The target is a DUF4224 domain-containing protein from Pseudomonadaceae.

Target sequence: MMLLTPEEVADLTGYRKHSAQIRWLDAQQIPYLVGGDGRAKVLRAPLIERLGGSYAQLSTEQEPQLRLDRVQPSKR

Starting nanobody binder (both chains numbered sequentially, with no antibody scheme): QVQLQESGGGLVQAGGSLRLSCAASGSLPGFQILGWYRQAPGKQRELVAVIVGKLIIFADSVKGRFTISRDNAKNTVYLQMDSLRPEDTAVYYCNARSLGSHPKDYWGQGTQVTVSS

Predicted structure:
């Protein structure tokens, strides 16, 4: 799925209240859009890139290539 | 300042298992991301598994075979690697990060995992 589910956003941010989730995402500089329902919409691909690309000692012309797809909790 | 030390690497036969540990010296306050990355010779470092809050993310290549967990009392993150394959051969690095406008990023020195067929 392109977007994190509402439960995944809650797991990511540690908050259930939409405004708190948004403040957390702002503070972490994670990209999101606010939907008409007031919920943060977080795309998986930009999140994964943010998580994987921050320590890239990249050549100037090549982007880091992270092989990420849907990720499930390994327990429970 | 946080120092990370990996352990548990080594040589293992294909189909075998290893458990990596990453012990952090001192407290891990302010770190939202804990995880494992790996780099094989001649390749870019890639994400293997990370914990962000309660969200767990795996690389597709290891999904279903690897498990990540943490023990907050021991300041330790674990990577359980099952059903190992030769293509899992790499140096595995532990990482602790904080995000935001002034991100912090700490890496261990790495531990070699070699999977022979």
């Amino acid at each position: 799925m392109m977007l994190l589910t509402p439960e995944e956003v809650a797991d990511l941010t540690g908050y259930r209240k939409h405004s708190a989730q948004i403040r957390w995402l702002d503070a972490q500089q994670i990209p999101y859009l606010v939907g008409g329902d007031g919920r943060a919409k977080v795309l998986r691909a930009p999140l994964i890139e943010r998580l994987g690309g921050s320590y890239a000692q990249l050549s100037t012309e090549q982007e880091p290539q992270l092989r990420l797809d849907r990720v499930q909790p390994s327990k429970r | 300042q946080v120092q990370l030390q990996e352990s548990g690497g080594g040589l293992v036969q294909a189909g075998g298992s290893l458990r990596l540990s990453c012990a952090a010296s001192g407290s891990l306050p302010g770190f939202q991301i804990l995880g494992w990355y790996r780099q094989a010779p001649g390749k870019q470092r890639e994400l293997v598994a990370v914990i962000v809050g309660k969200l767990i993310i795996f690389a597709d290549s290891v999904k279903g075979r690897f498990t990540i967990s943490r023990d907050n009392a021991k300041n330790t993150v674990y990577l359980q690697m099952d059903s190992l394959r030769p293509e899992d051969t790499a140096v595995y690095y532990c990482n602790a990060r904080s995000l935001g406008s002034h991100p912090k990023d700490y890496w261990g020195q790495g531990t070699q995992v070699t999977v022979s067929s």

All structures and outcomes here are computed, so "stronger" and "weaker" describe the predicted quality of the interface, untested by experiment.

The first mutant carried p.Ile57Phe in the binder's CDR2, and the modelled interaction got weaker. Ile57 had only grazed target Leu51, and with phenylalanine the complex could not be placed reliably. A rigid ring may have been too bulky there. The starting design remained the incumbent, the best so far and the base for new mutants.

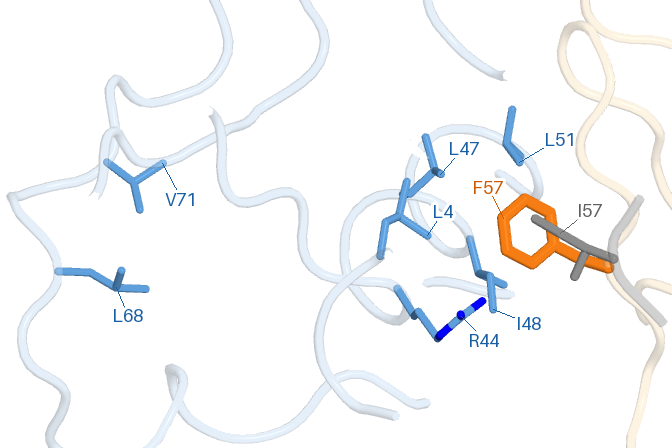
Binder p.Ile57Phe with target Leu47, Ile48 and Leu51, showing the old side chain in gray, the new one in orange and the target in blue. Here and below, any dashes link polar atoms that lie close in one sampled model; the description keeps to bonds found in a majority of the models.

With p.His102Arg in CDR3, the modelled interaction stayed about level. The binder moved, but neither residue kept hold of the target, so the added positive charge apparently found no lasting partner.

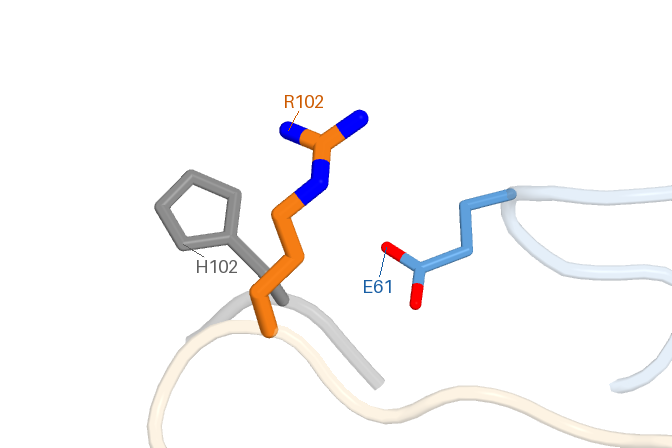
Binder p.His102Arg with target Glu61, the old binder overlaid on the new pose.

The CDR3 mutation p.Asp105Glu left the modelled interaction much as it was. It kept the negative charge and added one carbon of reach, yet even in an altered pose neither acid engaged the target consistently.

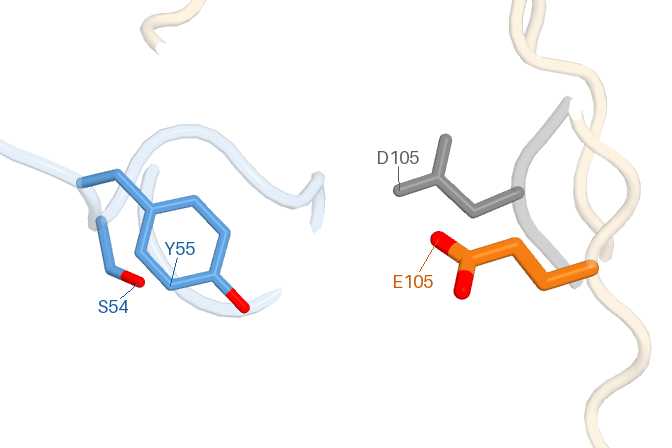
Binder p.Asp105Glu with target Ser54 and Tyr55.

Combining p.Val52Leu in CDR2 with p.Arg97Thr and p.Leu99Val in CDR3 weakened the modelled interaction. All three positions had been in use: Val52 lay against target Leu12 and Leu51, Arg97 hydrogen-bonded to the backbone of target Leu51, and Leu99 rested on target Gln28. The mutant had no dependable pose. Shortening two contacting side chains while reshaping a third could explain this, though none can be blamed individually.

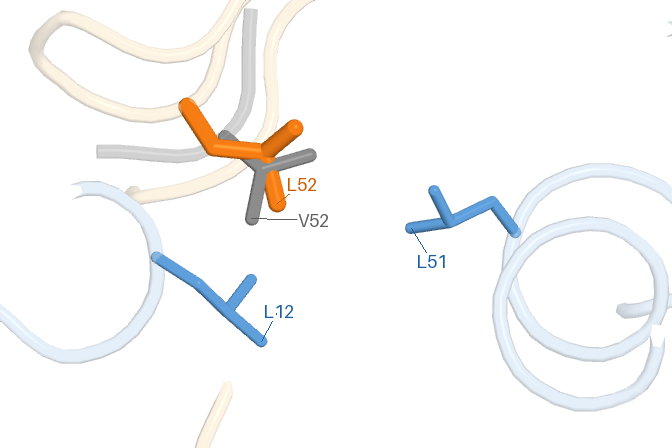
Binder p.Val52Leu with target Leu12 and Leu51, overlaid on the earlier pose.

Next came p.Lys54Ala, p.Ile56Lys and p.Phe58Tyr in CDR2, with no real change in the modelled interaction. Ala54 kept lysine's contact with target Asp11 and added a main-chain hydrogen bond to it, suggesting that the positive charge was dispensable. Positions 56 and 58 stayed unengaged. As the binder repositioned, its Phe31 met target Trp24, while its Tyr37 lost a hydrogen bond to the backbone of target Leu51.

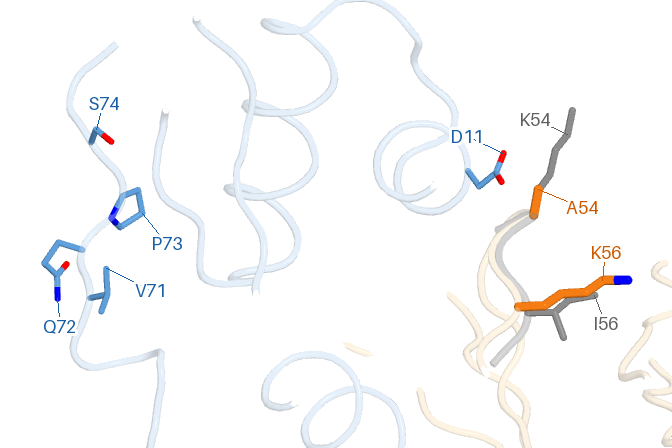
Binder p.Lys54Ala and p.Ile56Lys with target Asp11 and Val71 to Ser74.

After p.Gly100Thr in CDR3, the modelled interaction was roughly unchanged. Glycine had brushed target Ala27, Gln28 and Arg50. The threonine mutant's placement was uncertain, so contacts cannot explain the tie.

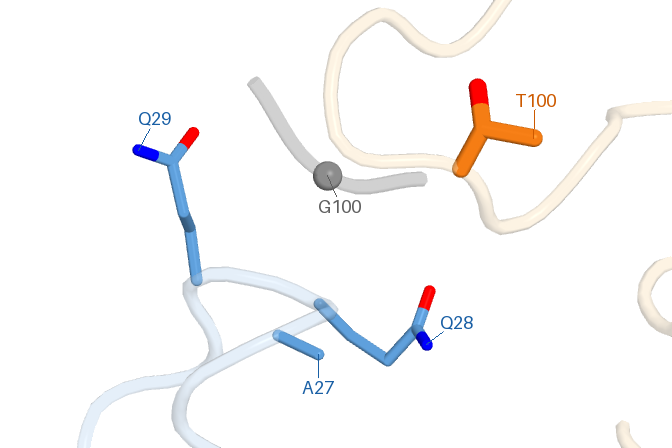
Binder p.Gly100Thr with target Ala27, Gln28 and Gln29, overlaid on the earlier pose.

A mutant with p.Gln32Asn and p.Ile33Tyr in CDR1 and p.Ser101Arg in CDR3 held the modelled interaction about steady. Asn32 skimmed target Trp24 and Gln28 as glutamine had. Tyr33 preserved isoleucine's packing against target Leu51 and hydrogen-bonded to its backbone. Unlike serine, Arg101 just reached target Ala27 and Gln29, and in the adjusted pose binder Gly100 made a main-chain hydrogen bond with target Gln28. Why these additions brought no gain was unclear.

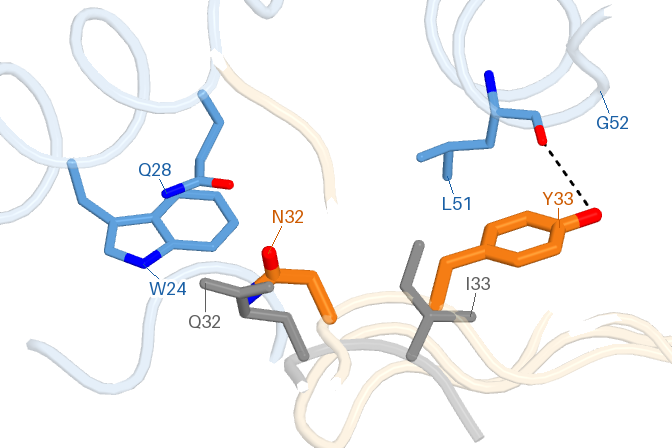
Binder p.Ile33Tyr and p.Gln32Asn with target Trp24, Gln28 and Leu51.

On its own, p.Phe58Tyr made little difference to the modelled interaction. The previously unengaged CDR2 position now touched target Glu61 in a changed pose. That contact had not appeared in the earlier mutant containing Tyr58, so it was probably incidental.

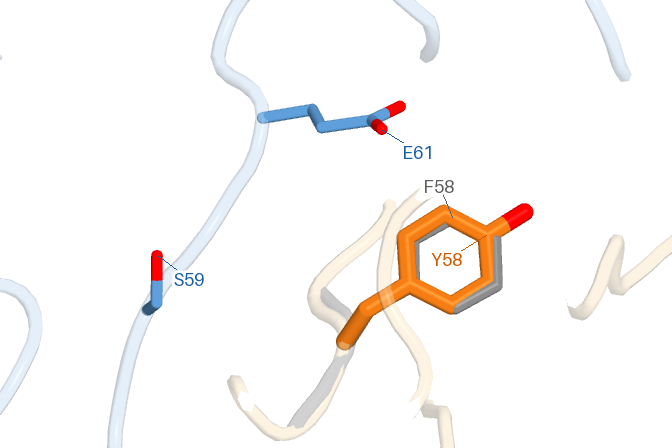
Binder p.Phe58Tyr with target Ser59 and Glu61, the old binder overlaid on the new pose.

The CDR2 set p.Val52Asp, p.Leu55Trp and p.Phe58Met gave a weaker modelled interaction. Val52 had sat against target Leu12 and Leu51, and Leu55 against target Glu8, Asp11 and Leu12, while Phe58 had no regular partner. No trustworthy pose emerged. Burying a carboxylate against two leucines would be costly, and tryptophan may have fitted poorly, but their effects were not separated.

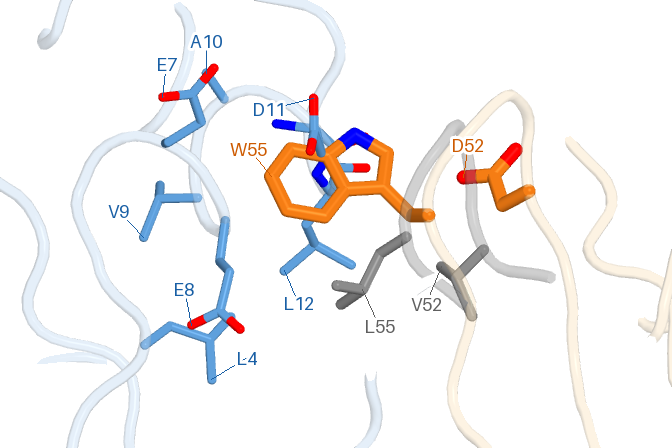
Binder p.Leu55Trp and p.Val52Asp with target Glu8, Asp11 and Leu12, overlaid on the earlier pose.

Pairing p.Ile56Met with p.Phe58Ser neither strengthened nor weakened the modelled interaction appreciably. Both CDR2 positions lacked stable contacts before and after, although a change of pose brought binder Val52 against target Trp24. Losing a whole aromatic ring without penalty suggested that position 58 contributed little.

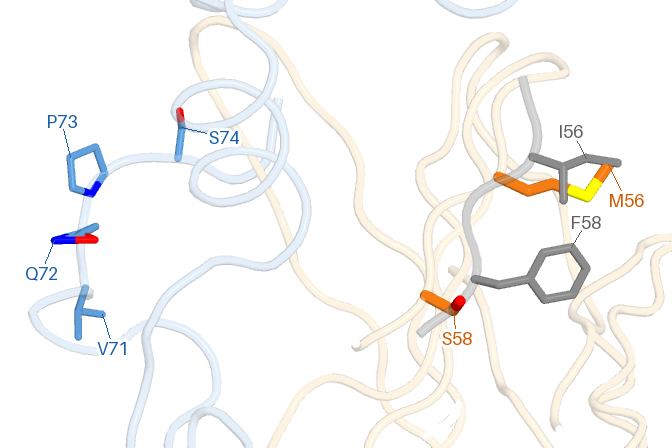
Binder p.Phe58Ser and p.Ile56Met with target Val71 to Ser74.

With p.Leu55Ile in CDR2 and p.Gly100Glu in CDR3, the modelled interaction got weaker, and the binder could not be located with confidence. Isoleucine branches closer to the backbone and may have missed leucine's fit against target Glu8, Asp11 and Leu12. Alternatively, glutamate may have been unwelcome where glycine had lightly met target Ala27, Gln28 and Arg50.

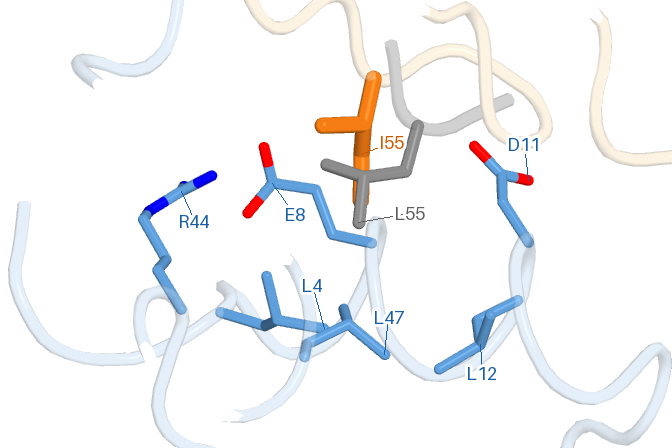
Binder p.Leu55Ile with target Leu4, Glu8, Asp11 and Leu12.

The single CDR3 mutation p.Leu99Gly weakened the modelled interaction. It removed the side chain that had leaned on target Gln28, and no reliable pose remained. Lost packing and a floppier loop were both plausible causes.

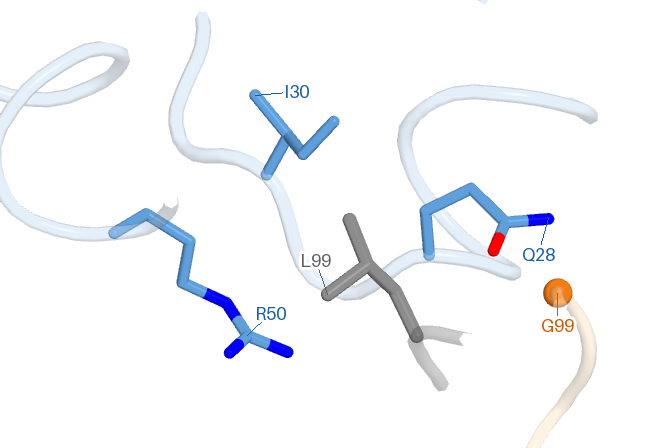
Binder p.Leu99Gly with target Gln28, Ile30 and Arg50, overlaid on the earlier pose.

Then p.Gly53Asn in CDR2 made the modelled interaction much stronger. Glycine had made only glancing contact with target Asp11. In the resettled complex, asparagine lay against target Leu12 and hydrogen-bonded to its backbone. Leu12 sits near the end of a helix, where backbone carbonyls often lack partners, so a short side-chain amide probably suited the spot. This mutant became the incumbent.

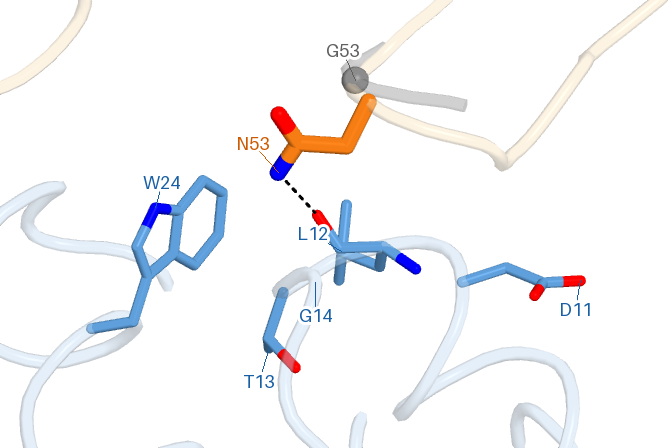
Binder p.Gly53Asn with target Asp11, Leu12, Thr13 and Gly14.

Adding p.Ile57Thr and p.Ala59Thr in CDR2 left the modelled interaction weaker. In the new incumbent, Ile57 nestled against target Leu47 and Ile48, whereas threonine only grazed target Arg44 and Ile48. Position 59 stayed unengaged. The binder's framework Leu47 reached target Ile48 in the altered pose, but apparently could not make up for the smaller, more polar residue at 57.

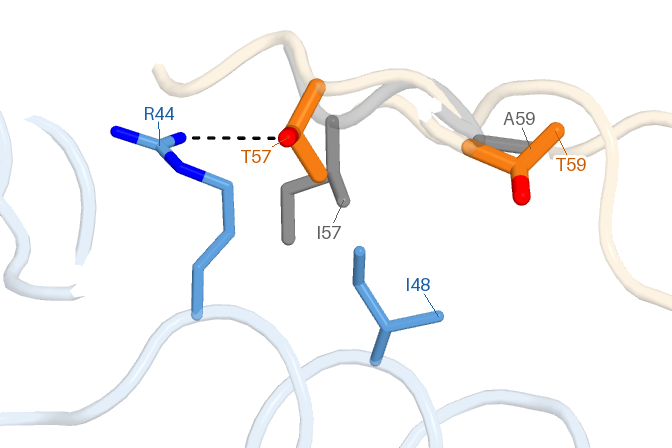
Binder p.Ile57Thr and p.Ala59Thr with target Arg44 and Ile48, the old binder overlaid on the new pose.

When p.Ile57Thr came with p.Ala59Leu and the CDR3 mutation p.Leu99Asn, the modelled interaction got much weaker. Thr57 kept target Ile48 but lost target Leu47, and Leu59 found no partner. Asn99 still met target Gln28, and the binder moved so that its Gln32 hydrogen-bonded to target Trp24. Making two hydrophobic contact residues polar probably outweighed that bond.

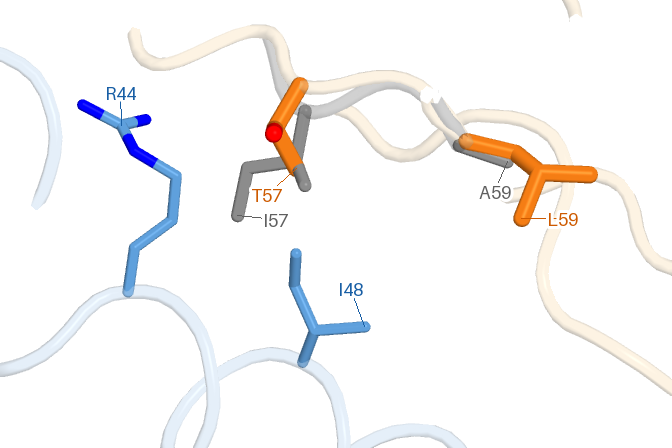
Binder p.Ile57Thr and p.Ala59Leu with target Arg44 and Ile48, the old binder overlaid on the new pose.

A mutant carrying p.Leu55Tyr in CDR2 and p.Ser101Leu in CDR3 strengthened the modelled interaction. Tyrosine retained leucine's contacts with target Glu8, Asp11 and Leu12 and extended to target Leu4, Leu47 and Leu51. Its ring and hydroxyl plausibly suited this mix of leucines and charged residues. Leu101 merely brushed target Ala27 and Gln29, where serine had no lasting contact, so tyrosine was the likelier contributor, though it was not tested alone.

With the accompanying movement, binder Tyr37 and Arg45 met the target's own Tyr55, binder Ile57 reached target Leu51, and binder Asn53 lost its packing against target Leu12. Both mutations passed into the incumbent.

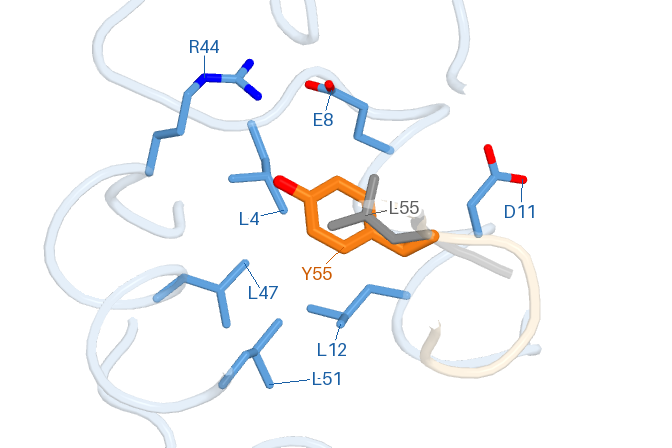
Binder p.Leu55Tyr with target Leu4, Glu8, Asp11, Leu12, Leu47 and Leu51, the old binder overlaid on the new pose.

With p.Val52Ile and p.Lys54Ala in CDR2 plus p.Leu99Phe in CDR3, the modelled interaction got stronger. Ile52 kept valine's contacts with target Leu12 and Leu51 but not Trp24. Ala54 preserved both the packing and the main-chain hydrogen bond with target Asp11. Phe99 covered target Gln28, Ile30 and Arg50, as leucine had in the incumbent, and also reached target Leu51.

The binder resettled, bringing its Leu47 against target Leu51 and Gly53 and its Val50 against target Leu51. Binder Tyr37 and Arg45 let go of target Tyr55, and binder Tyr55 left target Leu47. Fuller burial of target Leu51 was a reasonable explanation, though no single mutation could take the credit. All three were carried forward.

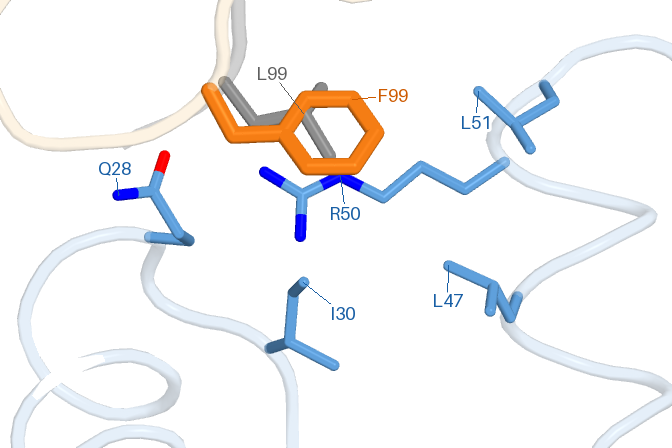
Binder p.Leu99Phe with target Gln28, Ile30, Arg50 and Leu51.

Introducing p.Arg97Tyr in CDR3 made the modelled interaction far weaker. Arginine had only lightly touched target Arg50 and Leu51, and tyrosine kept just the former. The cost may have been indirect: as the binder moved, its Val50 and Phe99 lost target Leu51 and its Leu47 lost target Gly53, although its Tyr55 regained target Leu47.

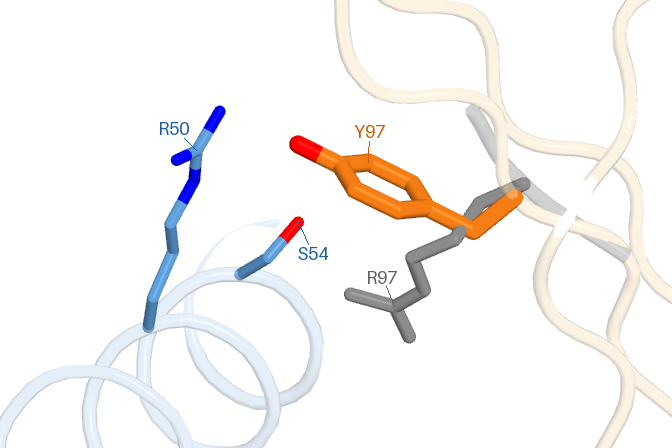
Binder p.Arg97Tyr with target Arg50 and Ser54, the old binder overlaid on the new pose.

The CDR3 mutations p.Arg97Leu, p.His102Arg and p.Lys104Ile together weakened the modelled interaction. Leu97 skimmed target Leu51, Ser54 and Tyr55, while positions 102 and 104 remained unengaged. The pose changed again, pulling binder Leu47 off target Gly52 and Gly53 and binder Phe99 off target Leu51. This echoed the previous mutant and suggested that Arg97 helped position its neighbors.

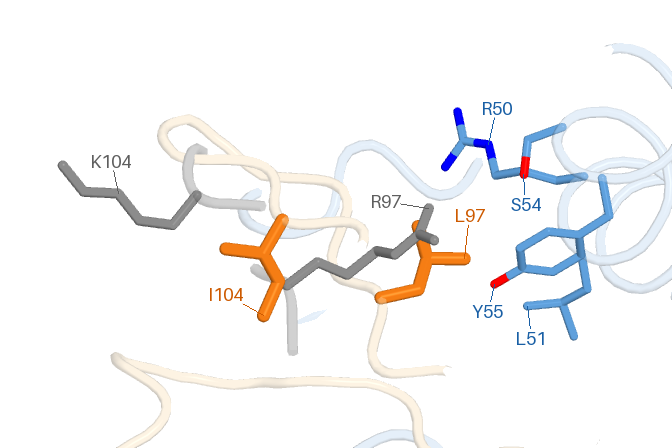
Binder p.Arg97Leu and p.Lys104Ile with target Arg50, Leu51, Ser54 and Tyr55.

The best design overall carried p.Val52Ile, p.Gly53Asn, p.Lys54Ala, p.Leu55Tyr, p.Leu99Phe and p.Ser101Leu. Its interface was predicted confidently, and its modelled interaction was far stronger than at the start.

Best design: QVQLQESGGGLVQAGGSLRLSCAASGSLPGFQILGWYRQAPGKQRELVAVIINAYIIFADSVKGRFTISRDNAKNTVYLQMDSLRPEDTAVYYCNARSFGLHPKDYWGQGTQVTVSS

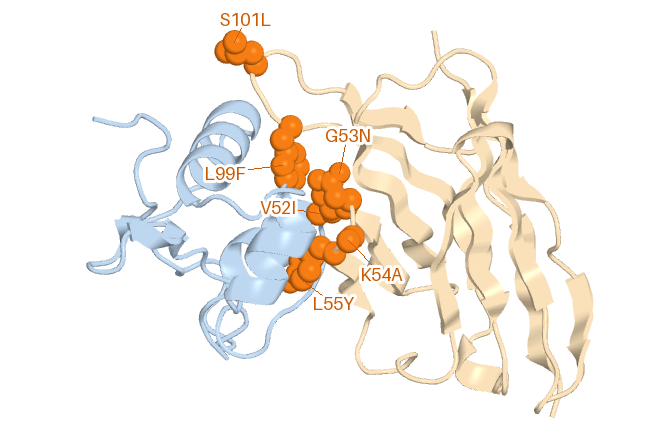
The whole final complex, with the target pale blue, the binder pale orange and the mutated side chains as orange spheres.

For this target, the predictions favored a hydrophobic enclosure around its Leu51, supplied by binder Ile33, Tyr37, Leu47, Val50, Ile52 and Phe99, with Tyr37 also hydrogen-bonding to that leucine's backbone. At target Asp11 and Leu12, they favored backbone hydrogen bonds, from an asparagine at binder position 53 and the main chain at 54, where alanine sufficed. Tyrosine suited binder position 55, covering target Leu4, Glu8, Asp11 and Leu12 and, in the best design, hydrogen-bonding to target Arg44. A large hydrophobic residue suited 99, next to Gly100 and its main-chain bond with target Gln28.

The predictions favored keeping binder Ile57 and Arg97. They went against a ring or threonine at 57, smaller or polar residues at 99, aspartate at 52 and every replacement tried at 97, though several of these appeared only in combination. Binder positions 56, 58, 102 and 105 offered little to gain.